Side-chain substitutions in a nanobody designed against a bacterial DUF2442 protein

Target, a bacterial DUF2442 domain-containing protein or one domain of it: MFYKIKNVNLLSEYNLLIEFQNNVKKIYDVKPLIEKYSSFKDLINIKGLFKQVKIDKGGYGISWNDNIDLSCNTLWNEGRLI

Starting nanobody: QWQLVESGGGLVQAGGSLRLSCTASGFTFSSYLMGWYRQTAGNEREWVAFIDTDGNTIYADSVKGRFTISRDNAKNTVYLQMNSLKPEDTAVYYCAALPPGSGEVNTPDSYYWGQGTPVTVSS

Predicted complex (target, then binder):
């Protein structure tokens, strides 16, 4: 079962507070992805890019640009419950 | 006009404790997620702890087990109890109020910020 994204708060340059439509909140740390995947390194290398994140239409994910995104399923399964 | 006023900072020896307070006015405190950030010279503010409207809490790994965030909605106040302090906890501590959900991404530019309260932990 997939829970759509209702709201996102940027806590810091690498941390997101995600609220899902079922009112569950999780924190997600993007830093391991930046260290692991070259496409995510642009979040460090391009000034201001991290702050440009948007919720995808329908709430199925978040995107920084055409090359860097995370699905709601990834955020749900890998985020830390709060 | 909204206002966040931090207090309780100071000089303390390593292993000691401090309790920070942040009193809010000019907005509906109970509807906002509240948090603490800290900042050292030359660095960006880093998050420390958050507490949501239902009282659920989360902590940065560096402070987990040592710091406790709490809120008192009747007093419009959020607290940070800091125990087992270390020299690396030395920073200016800022209270932040995060807007309620709107279906859009909220960034730190949209948060309410206090003026900060300095904490120095000596070895």
């Amino acid at each position: 079962m997939f829970y759509k994204i209702k709201n996102v708060n940027l806590l810091s340059e690498y941390n997101l507070l995600i609220e899902f439509q079922n009112n569950v909140k999780k924190i997600y740390d993007v830093k391991p992805l930046i260290e692991k995947y070259s496409s995510f390194k642009d979040l460090i290398n391009i000034k201001g890019l991290f702050k440009q994140v948007k919720i995808d239409k329908g709430g199925y994910g978040i995107s920084w640009n055409d090359n860097i995104d995370l699905s709601c399923n990834t955020l749900w399964n890998e985020g830390r419950l709060i | 006009q909204w206002q966040l006023v931090e207090s309780g900072g100071g000089l303390v020896q390593a292993g000691g404790s401090l309790r920070l307070s942040c009193t809010a006015s000019g907005f509906t405190f109970s509807s906002y997620l509240m948090g603490w950030y800290r900042q050292t010279a030359g660095n960006e503010r880093e998050w420390v702890a958050f507490i949501d409207t239902d009282g659920n809490t989360i902590y940065a790994d560096s402070v987990k087990g040592r710091f406790t965030i709490s809120r008192d909605n009747a007093k419009n106040t959020v607290y940070l109890q800091m125990n087992s302090l270390k020299p690396e906890d030395t920073a200016v501590y800022y209270c932040a109020a995060l807007p309620p959900g709107s279906g859009e991404v909220n960034t730190p530019d949209s948060y309410y910020w206090g003026q900060g309260t300095p904490v120095t932990v000596s070895s």

The site consists mainly of target strands. The nanobody's CDR3 loop pairs with the backbone of target Val8 and Leu10, while CDR2 and the adjoining framework cover target Leu11, Lys25 and Ile27 and reach Arg80 and Ile82. Residues are numbered sequentially along each chain, without an antibody scheme.

All structures are modelled, and all outcomes are predicted by scoring those models rather than measured. Each round alters the incumbent, the best nanobody so far, so substituted residues always belong to the binder.

Round 1. Isoleucine is put in place of Leu33, a CDR1 residue that only grazes target Leu17. The variant is superior by the score and becomes the incumbent. Ile33 rests against target Leu17 and Lys25, and binder Ile58 gains contact with target Arg80. Branching nearer the backbone probably fits this surface better while keeping the side chain hydrophobic.

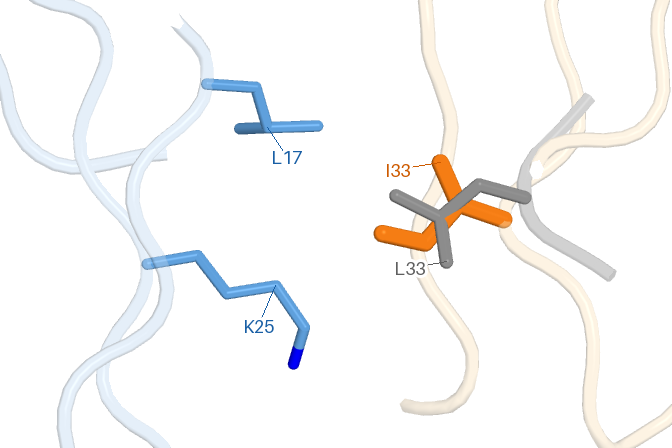
Isoleucine (orange) in place of Leu33 (gray), with target Leu17 and Lys25 (blue). In every panel, a dashed line is a polar contact in that particular model; only those that persist from model to model count as bonds in the text.

Round 2. Phenylalanine stands in place of Ile58 in CDR2, with serine in place of Gly101 and tryptophan in place of Asn106 in CDR3. Ile58 lies against target Ile27, Arg80 and Ile82, Gly101 brushes target Asn7, and Asn106 hydrogen-bonds to target Asn7 and Asn9. By the score, the combination is inferior. Ser101 bonds to target Glu19, but Trp106 lacks the old side-chain bonds, and Phe58 trades target Arg80 for Leu17 and Lys25. Either loss could contribute.

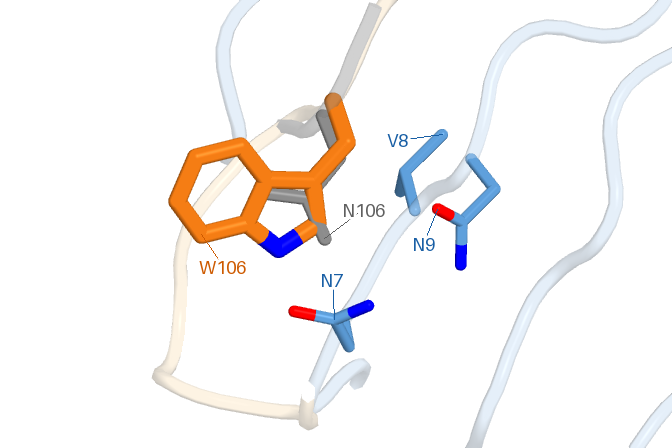
Tryptophan in place of Asn106, with target Asn7, Val8 and Asn9.

Round 3. CDR2 receives tyrosine in place of both Phe50 and Asn56, and phenylalanine in place of Thr57. Phe50 covers target Leu11, while Asn56 and, marginally, Thr57 meet target Ile82. The result is far inferior by the score. No reliable complex emerges, so crowding by the larger side chains is only a conjecture.

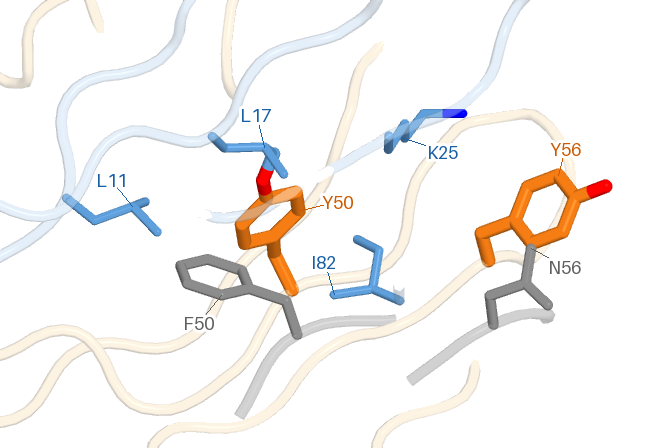
Tyrosines in place of Phe50 and Asn56, with target Leu11, Leu17, Lys25 and Ile82.

Round 4. Tryptophan is tried in place of Thr53, a CDR2 residue just within reach of target Lys25. This design is inferior by the score. Despite its size, the indole only skims target Glu19 and Lys25, and the contacts offer no clear cause for the decline.

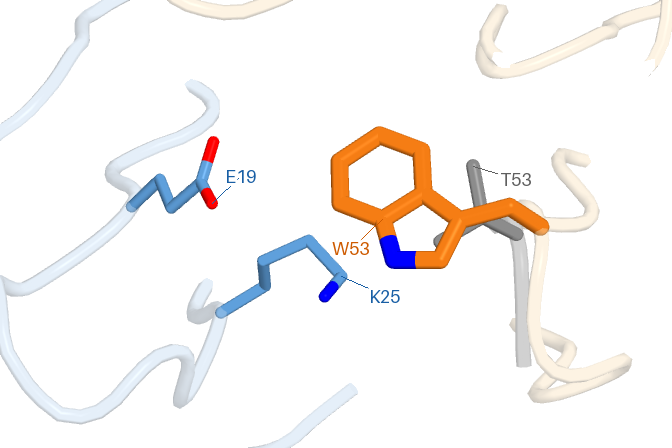
Tryptophan in place of Thr53, with target Glu19 and Lys25.

Round 5. The substitution is tryptophan in place of Tyr59 in CDR2, whose backbone hydrogen-bonds to target Arg80. The two designs are about level by the score, and the incumbent stays. The bond persists, plausibly because a main-chain interaction depends little on which aromatic ring is attached.

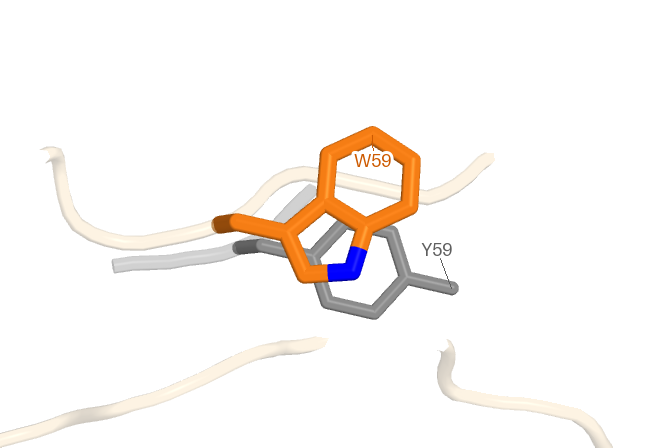
Tryptophan in place of Tyr59, with no target residue near enough to draw.

Round 6. Valine goes in place of Asn106, which bonds to target Asn7 and Asn9 through its side chain and to target Val8 and Leu10 through its backbone. It proves inferior by the score. Backbone pairing and packing against target Asn9 survive, but valine cannot make the amide's hydrogen bonds and apparently offers too little in exchange.

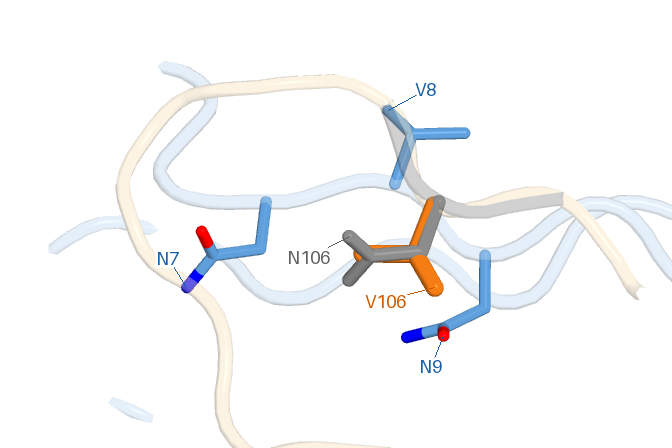
Valine in place of Asn106, with target Asn7, Val8 and Asn9.

Round 7. Arginine is introduced in place of Tyr111 in CDR3, which leans on target Asn9 and hydrogen-bonds to the backbone of target Leu10. By the score, the variant is far inferior. It cannot be placed on the target with confidence. A flexible, charged chain probably cannot reproduce a flat ring that holds its hydroxyl in position.

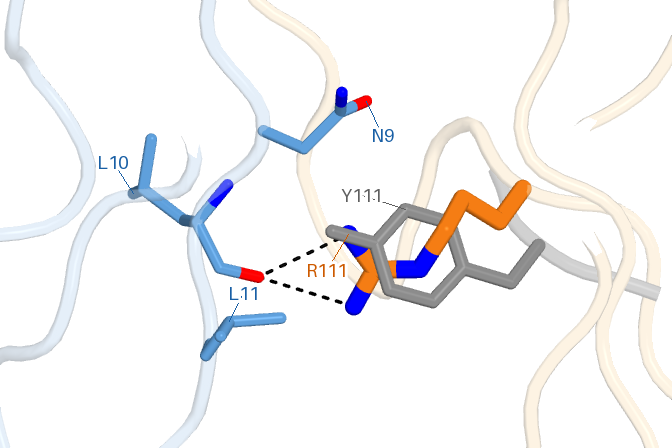
Arginine in place of Tyr111, with target Asn9, Leu10 and Leu11.

Round 8. CDR3 takes glutamate in place of Pro99, which lightly touches target Asn7 and Asn9. The design is inferior by the score. Glu99 touches the same residues just as lightly, while binder Asn56 and Ile58 lose target Ile82 and Arg80, respectively. Proline may serve to restrain the loop's shape.

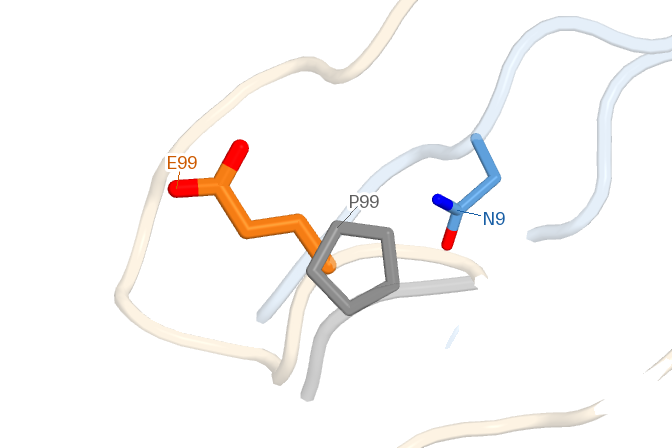
Glutamate in place of Pro99, with target Asn9.

Round 9. This CDR3 variant has tryptophan in place of Gly103, phenylalanine in place of Val105 and leucine in place of Pro108. Gly103 pairs with the backbone of target Lys6, Val105 nestles among target Val8, Val53, Lys54 and Ile55, and Pro108 grazes target Leu10. The set is far inferior by the score and yields no trustworthy arrangement. Added bulk may keep the loop from seating, though no single substitution can be blamed.

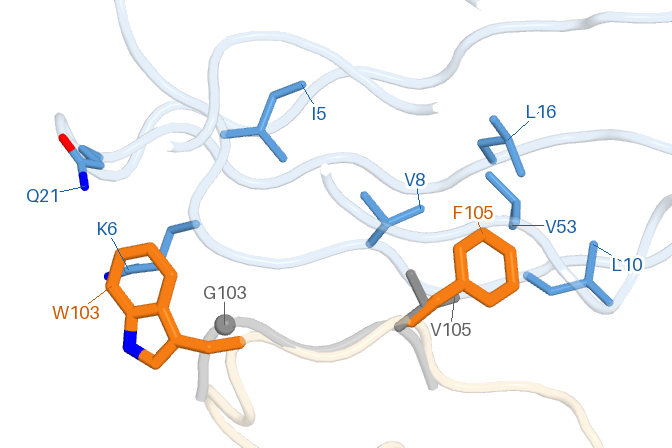
Phenylalanine in place of Val105 and tryptophan in place of Gly103, with target residues including Lys6, Val8 and Val53.

Round 10. Aspartate appears in place of Asn56, the CDR2 residue resting on target Ile82. The change leaves the design inferior by the score. Asp56 has no persistent target contact, perhaps because a carboxylate prefers water to a hydrophobic neighbor.

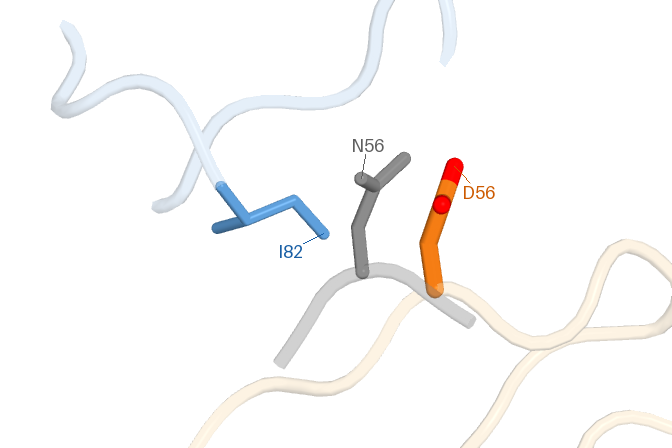
Aspartate in place of Asn56, with target Ile82.

Round 11. Phenylalanine in place of Ile58 is combined with glycine in place of Ser102 and tryptophan in place of Tyr111. Ile58 contacts target Ile27, Arg80 and Ile82, Ser102 in CDR3 skims target Lys6 and Asn7, and Tyr111 engages target Asn9 and Leu10. The outcome is far inferior by the score, with no dependable model of the complex. Losing the tyrosine hydroxyl is a plausible contributor, in line with round 7, but is not isolated here.

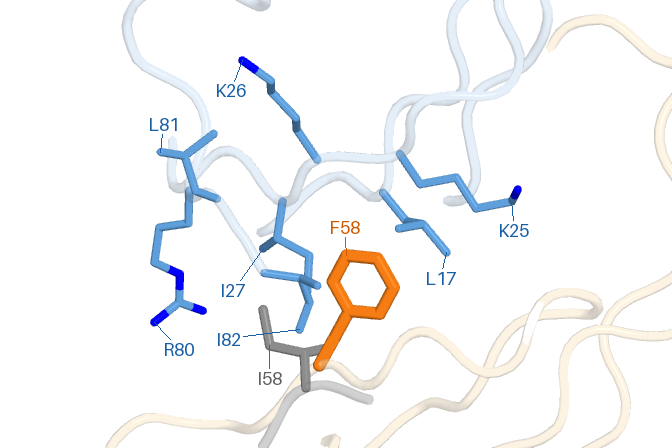
Phenylalanine in place of Ile58, with target residues including Ile27, Arg80 and Ile82.

Round 12. Tyrosine alone is put in place of Ile58, against target Ile27, Arg80 and Ile82. By the score it is inferior to the incumbent. Like phenylalanine in round 2, the ring leaves target Arg80 for Leu17 and Lys25, while binder Ile33 loses target Leu17. An aromatic residue here seems to intrude on a patch that Ile33 already serves.

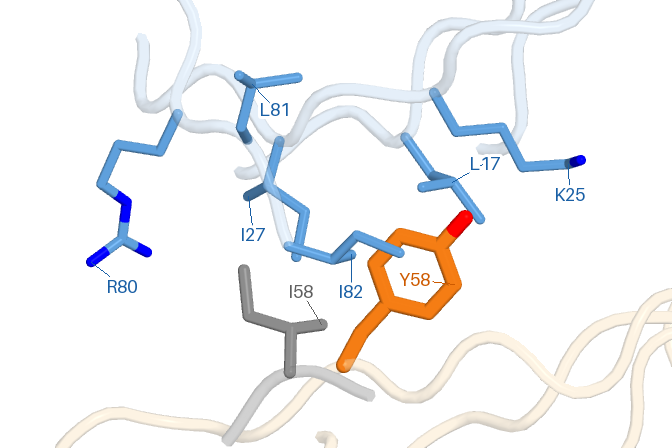
Tyrosine in place of Ile58, with target residues including Leu17, Lys25, Ile27 and Arg80.

Round 13. Leucine enters in place of Ser31, asparagine in place of Ser102 and phenylalanine in place of Asn106. Ser31 in CDR1 has no stable target contact, Ser102 brushes target Lys6 and Asn7, and the Asn106 amide bonds to target Asn7 and Asn9. The variant is superior by the score, and all three substitutions are carried forward. Leu31 stays clear of the target, Asn102 lies against target Lys6, and Phe106 preserves the backbone pairing and the packing against target Asn9. The backbone of binder residues 101 to 104 now bonds to target Asn7. This closer fit may outweigh the lost amide bonds, although the credit cannot be apportioned.

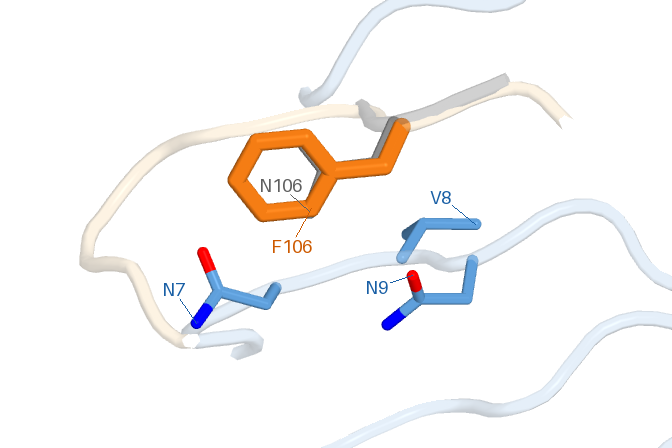
Phenylalanine in place of Asn106, with target Asn7, Val8 and Asn9.

Round 14. Methionine stands in place of Thr57, tyrosine in place of Ile58 and serine in place of Phe106. Thr57 grazes target Ile82, Ile58 meets target Ile27, Arg80 and Ile82, and Phe106 covers target Asn9. Together they are far inferior by the score. Met57 makes no lasting contact, Tyr58 touches only target Lys25 and Ile27, and Ser106 keeps its backbone bonds but leaves target Asn9 uncovered. Binder Tyr59 also loses its bond to target Arg80. Loosening CDR2 and CDR3 at once may explain the size of the decline.

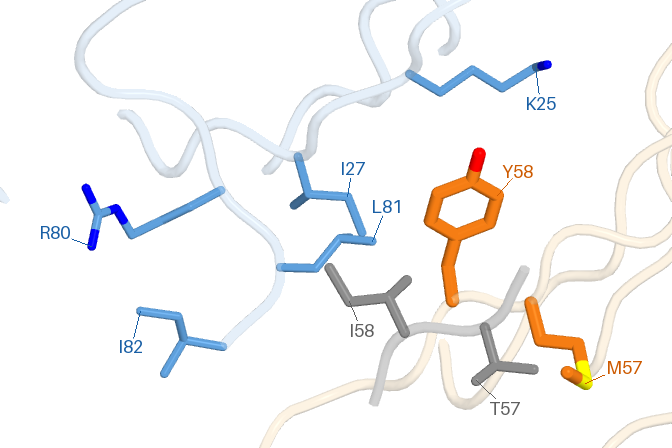
Tyrosine in place of Ile58 and methionine in place of Thr57, with target residues including Lys25, Ile27 and Ile82.

Round 15. Aspartate is tried in place of Ser110, a CDR3 residue without a consistent target contact. The design is superior by the score and becomes the incumbent. Asp110 has no regular partner on the target either, although binder Asn56 regains target Ile82. The contacts do not readily explain the gain, which may be indirect.

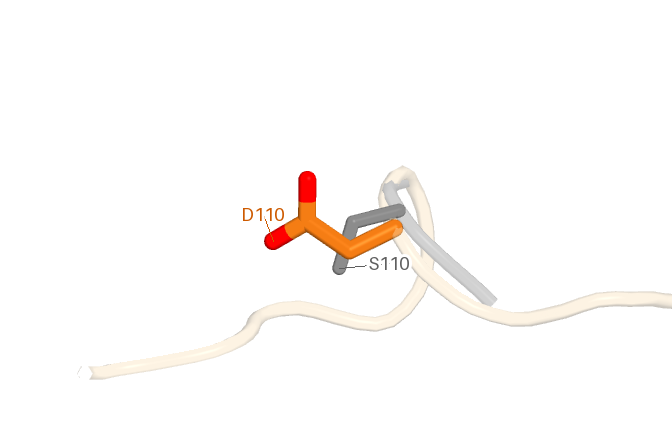
Aspartate in place of Ser110, with no target residue near enough to draw.

Round 16. Glutamine goes in place of Pro99, now only fleetingly in touch with target Asn9. By the score, the result is inferior. Gln99 makes the same faint contact, but binder residues 102 to 104 lose their backbone bonds to target Asn7. Together with round 8, this suggests that proline's rigidity organizes CDR3.

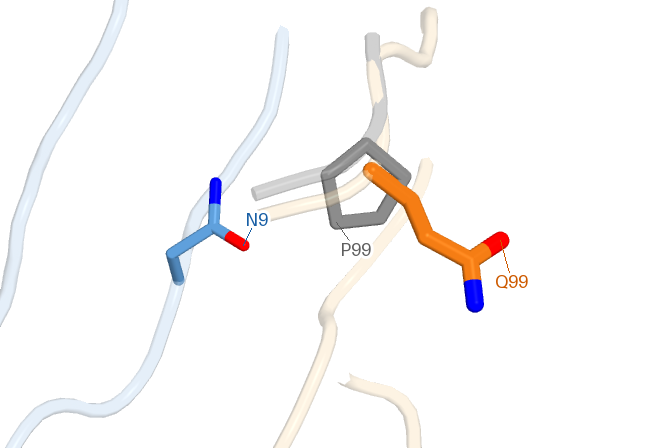
Glutamine in place of Pro99, with target Asn9.

Round 17. Leucine is set in place of Val105, amid target Val8, Val53, Lys54 and Ile55. The variant is far inferior by the score. Leu105 keeps target Val8 and Val53 but exchanges Lys54 and Ile55 for Leu10. Binder Asn102 and Tyr111 lose hydrogen bonds to target Gln21 and Asn9, respectively. The hollow appears to be sized for valine, so that a longer side chain shifts the loop.

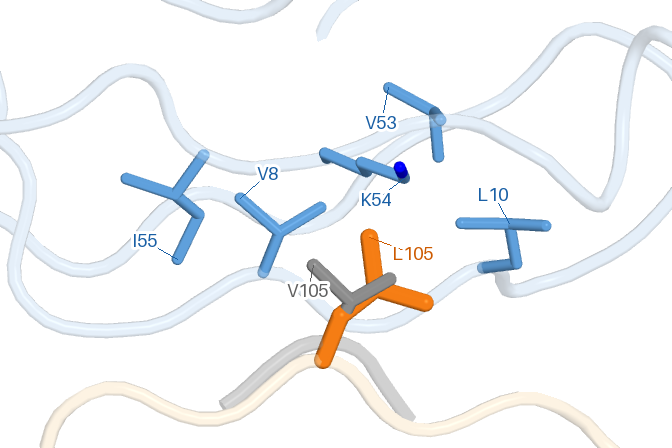
Leucine in place of Val105, with target Val8, Leu10, Val53, Lys54 and Ile55.

Round 18. Isoleucine in place of Thr57 accompanies valine in place of Phe106 and tryptophan in place of Tyr111. Thr57 skims target Ile82, Phe106 lies on target Asn9, and Tyr111 hydrogen-bonds to target Asn9 and Leu10. This design is far inferior by the score. Ile57 finds no stable contact, Val106 retains its predecessor's contacts, and Trp111 moves onto target Leu11 without the tyrosine's bonds. Their loss is a likely contributor, and a new salt bridge from binder Asp109 to target Lys51 does not rescue the combination.

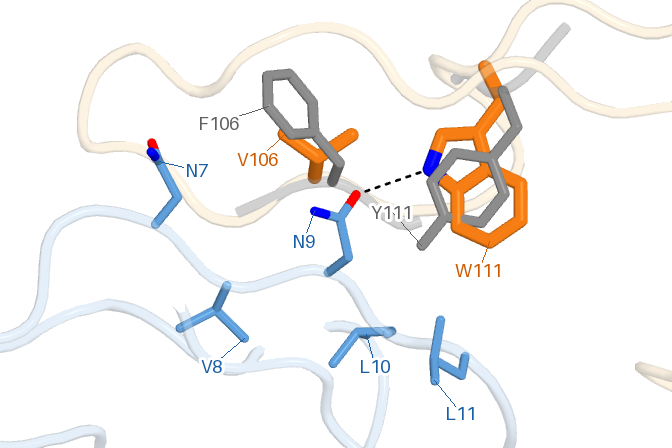
Valine in place of Phe106 and tryptophan in place of Tyr111, with target Asn7 through Leu11.

The best design overall is that of round 15, which carries Leu31, Ile33, Asn102, Phe106 and Asp110. It is far superior to the starting nanobody by the score, and its interface is predicted with confidence.

Final nanobody: QWQLVESGGGLVQAGGSLRLSCTASGFTFSLYIMGWYRQTAGNEREWVAFIDTDGNTIYADSVKGRFTISRDNAKNTVYLQMNSLKPEDTAVYYCAALPPGNGEVFTPDDYYWGQGTPVTVSS

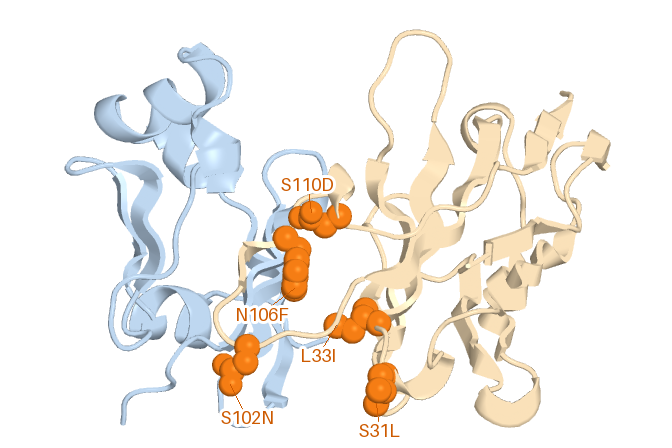
The final complex, with the target pale blue, the binder pale orange and the side chains that differ from the start as orange spheres.

The predictions favor a binder whose CDR3 backbone hydrogen-bonds along the target strand from Lys6 to Leu10. In that loop they prefer a compact valine at 105, the ring and hydroxyl of tyrosine at 111, and a rigid proline at 99. Binder Asn102 and Phe106 are supported only as a group with Leu31, while Asp110 helps without a steady target contact.

Across the rest of the site, they favor branched aliphatic side chains: binder Ile33 against target Leu17 and Lys25, and binder Ile58 against target Ile27, Arg80 and Ile82. Binder Trp47 and Phe50 cover target Leu11, and binder Asp52 forms a salt bridge with target Lys25, although none of these is tested alone. The predictions argue against aromatic rings at binder position 58, tryptophan at 53, aspartate at 56, extra bulk at 105, and replacing Pro99 or Tyr111.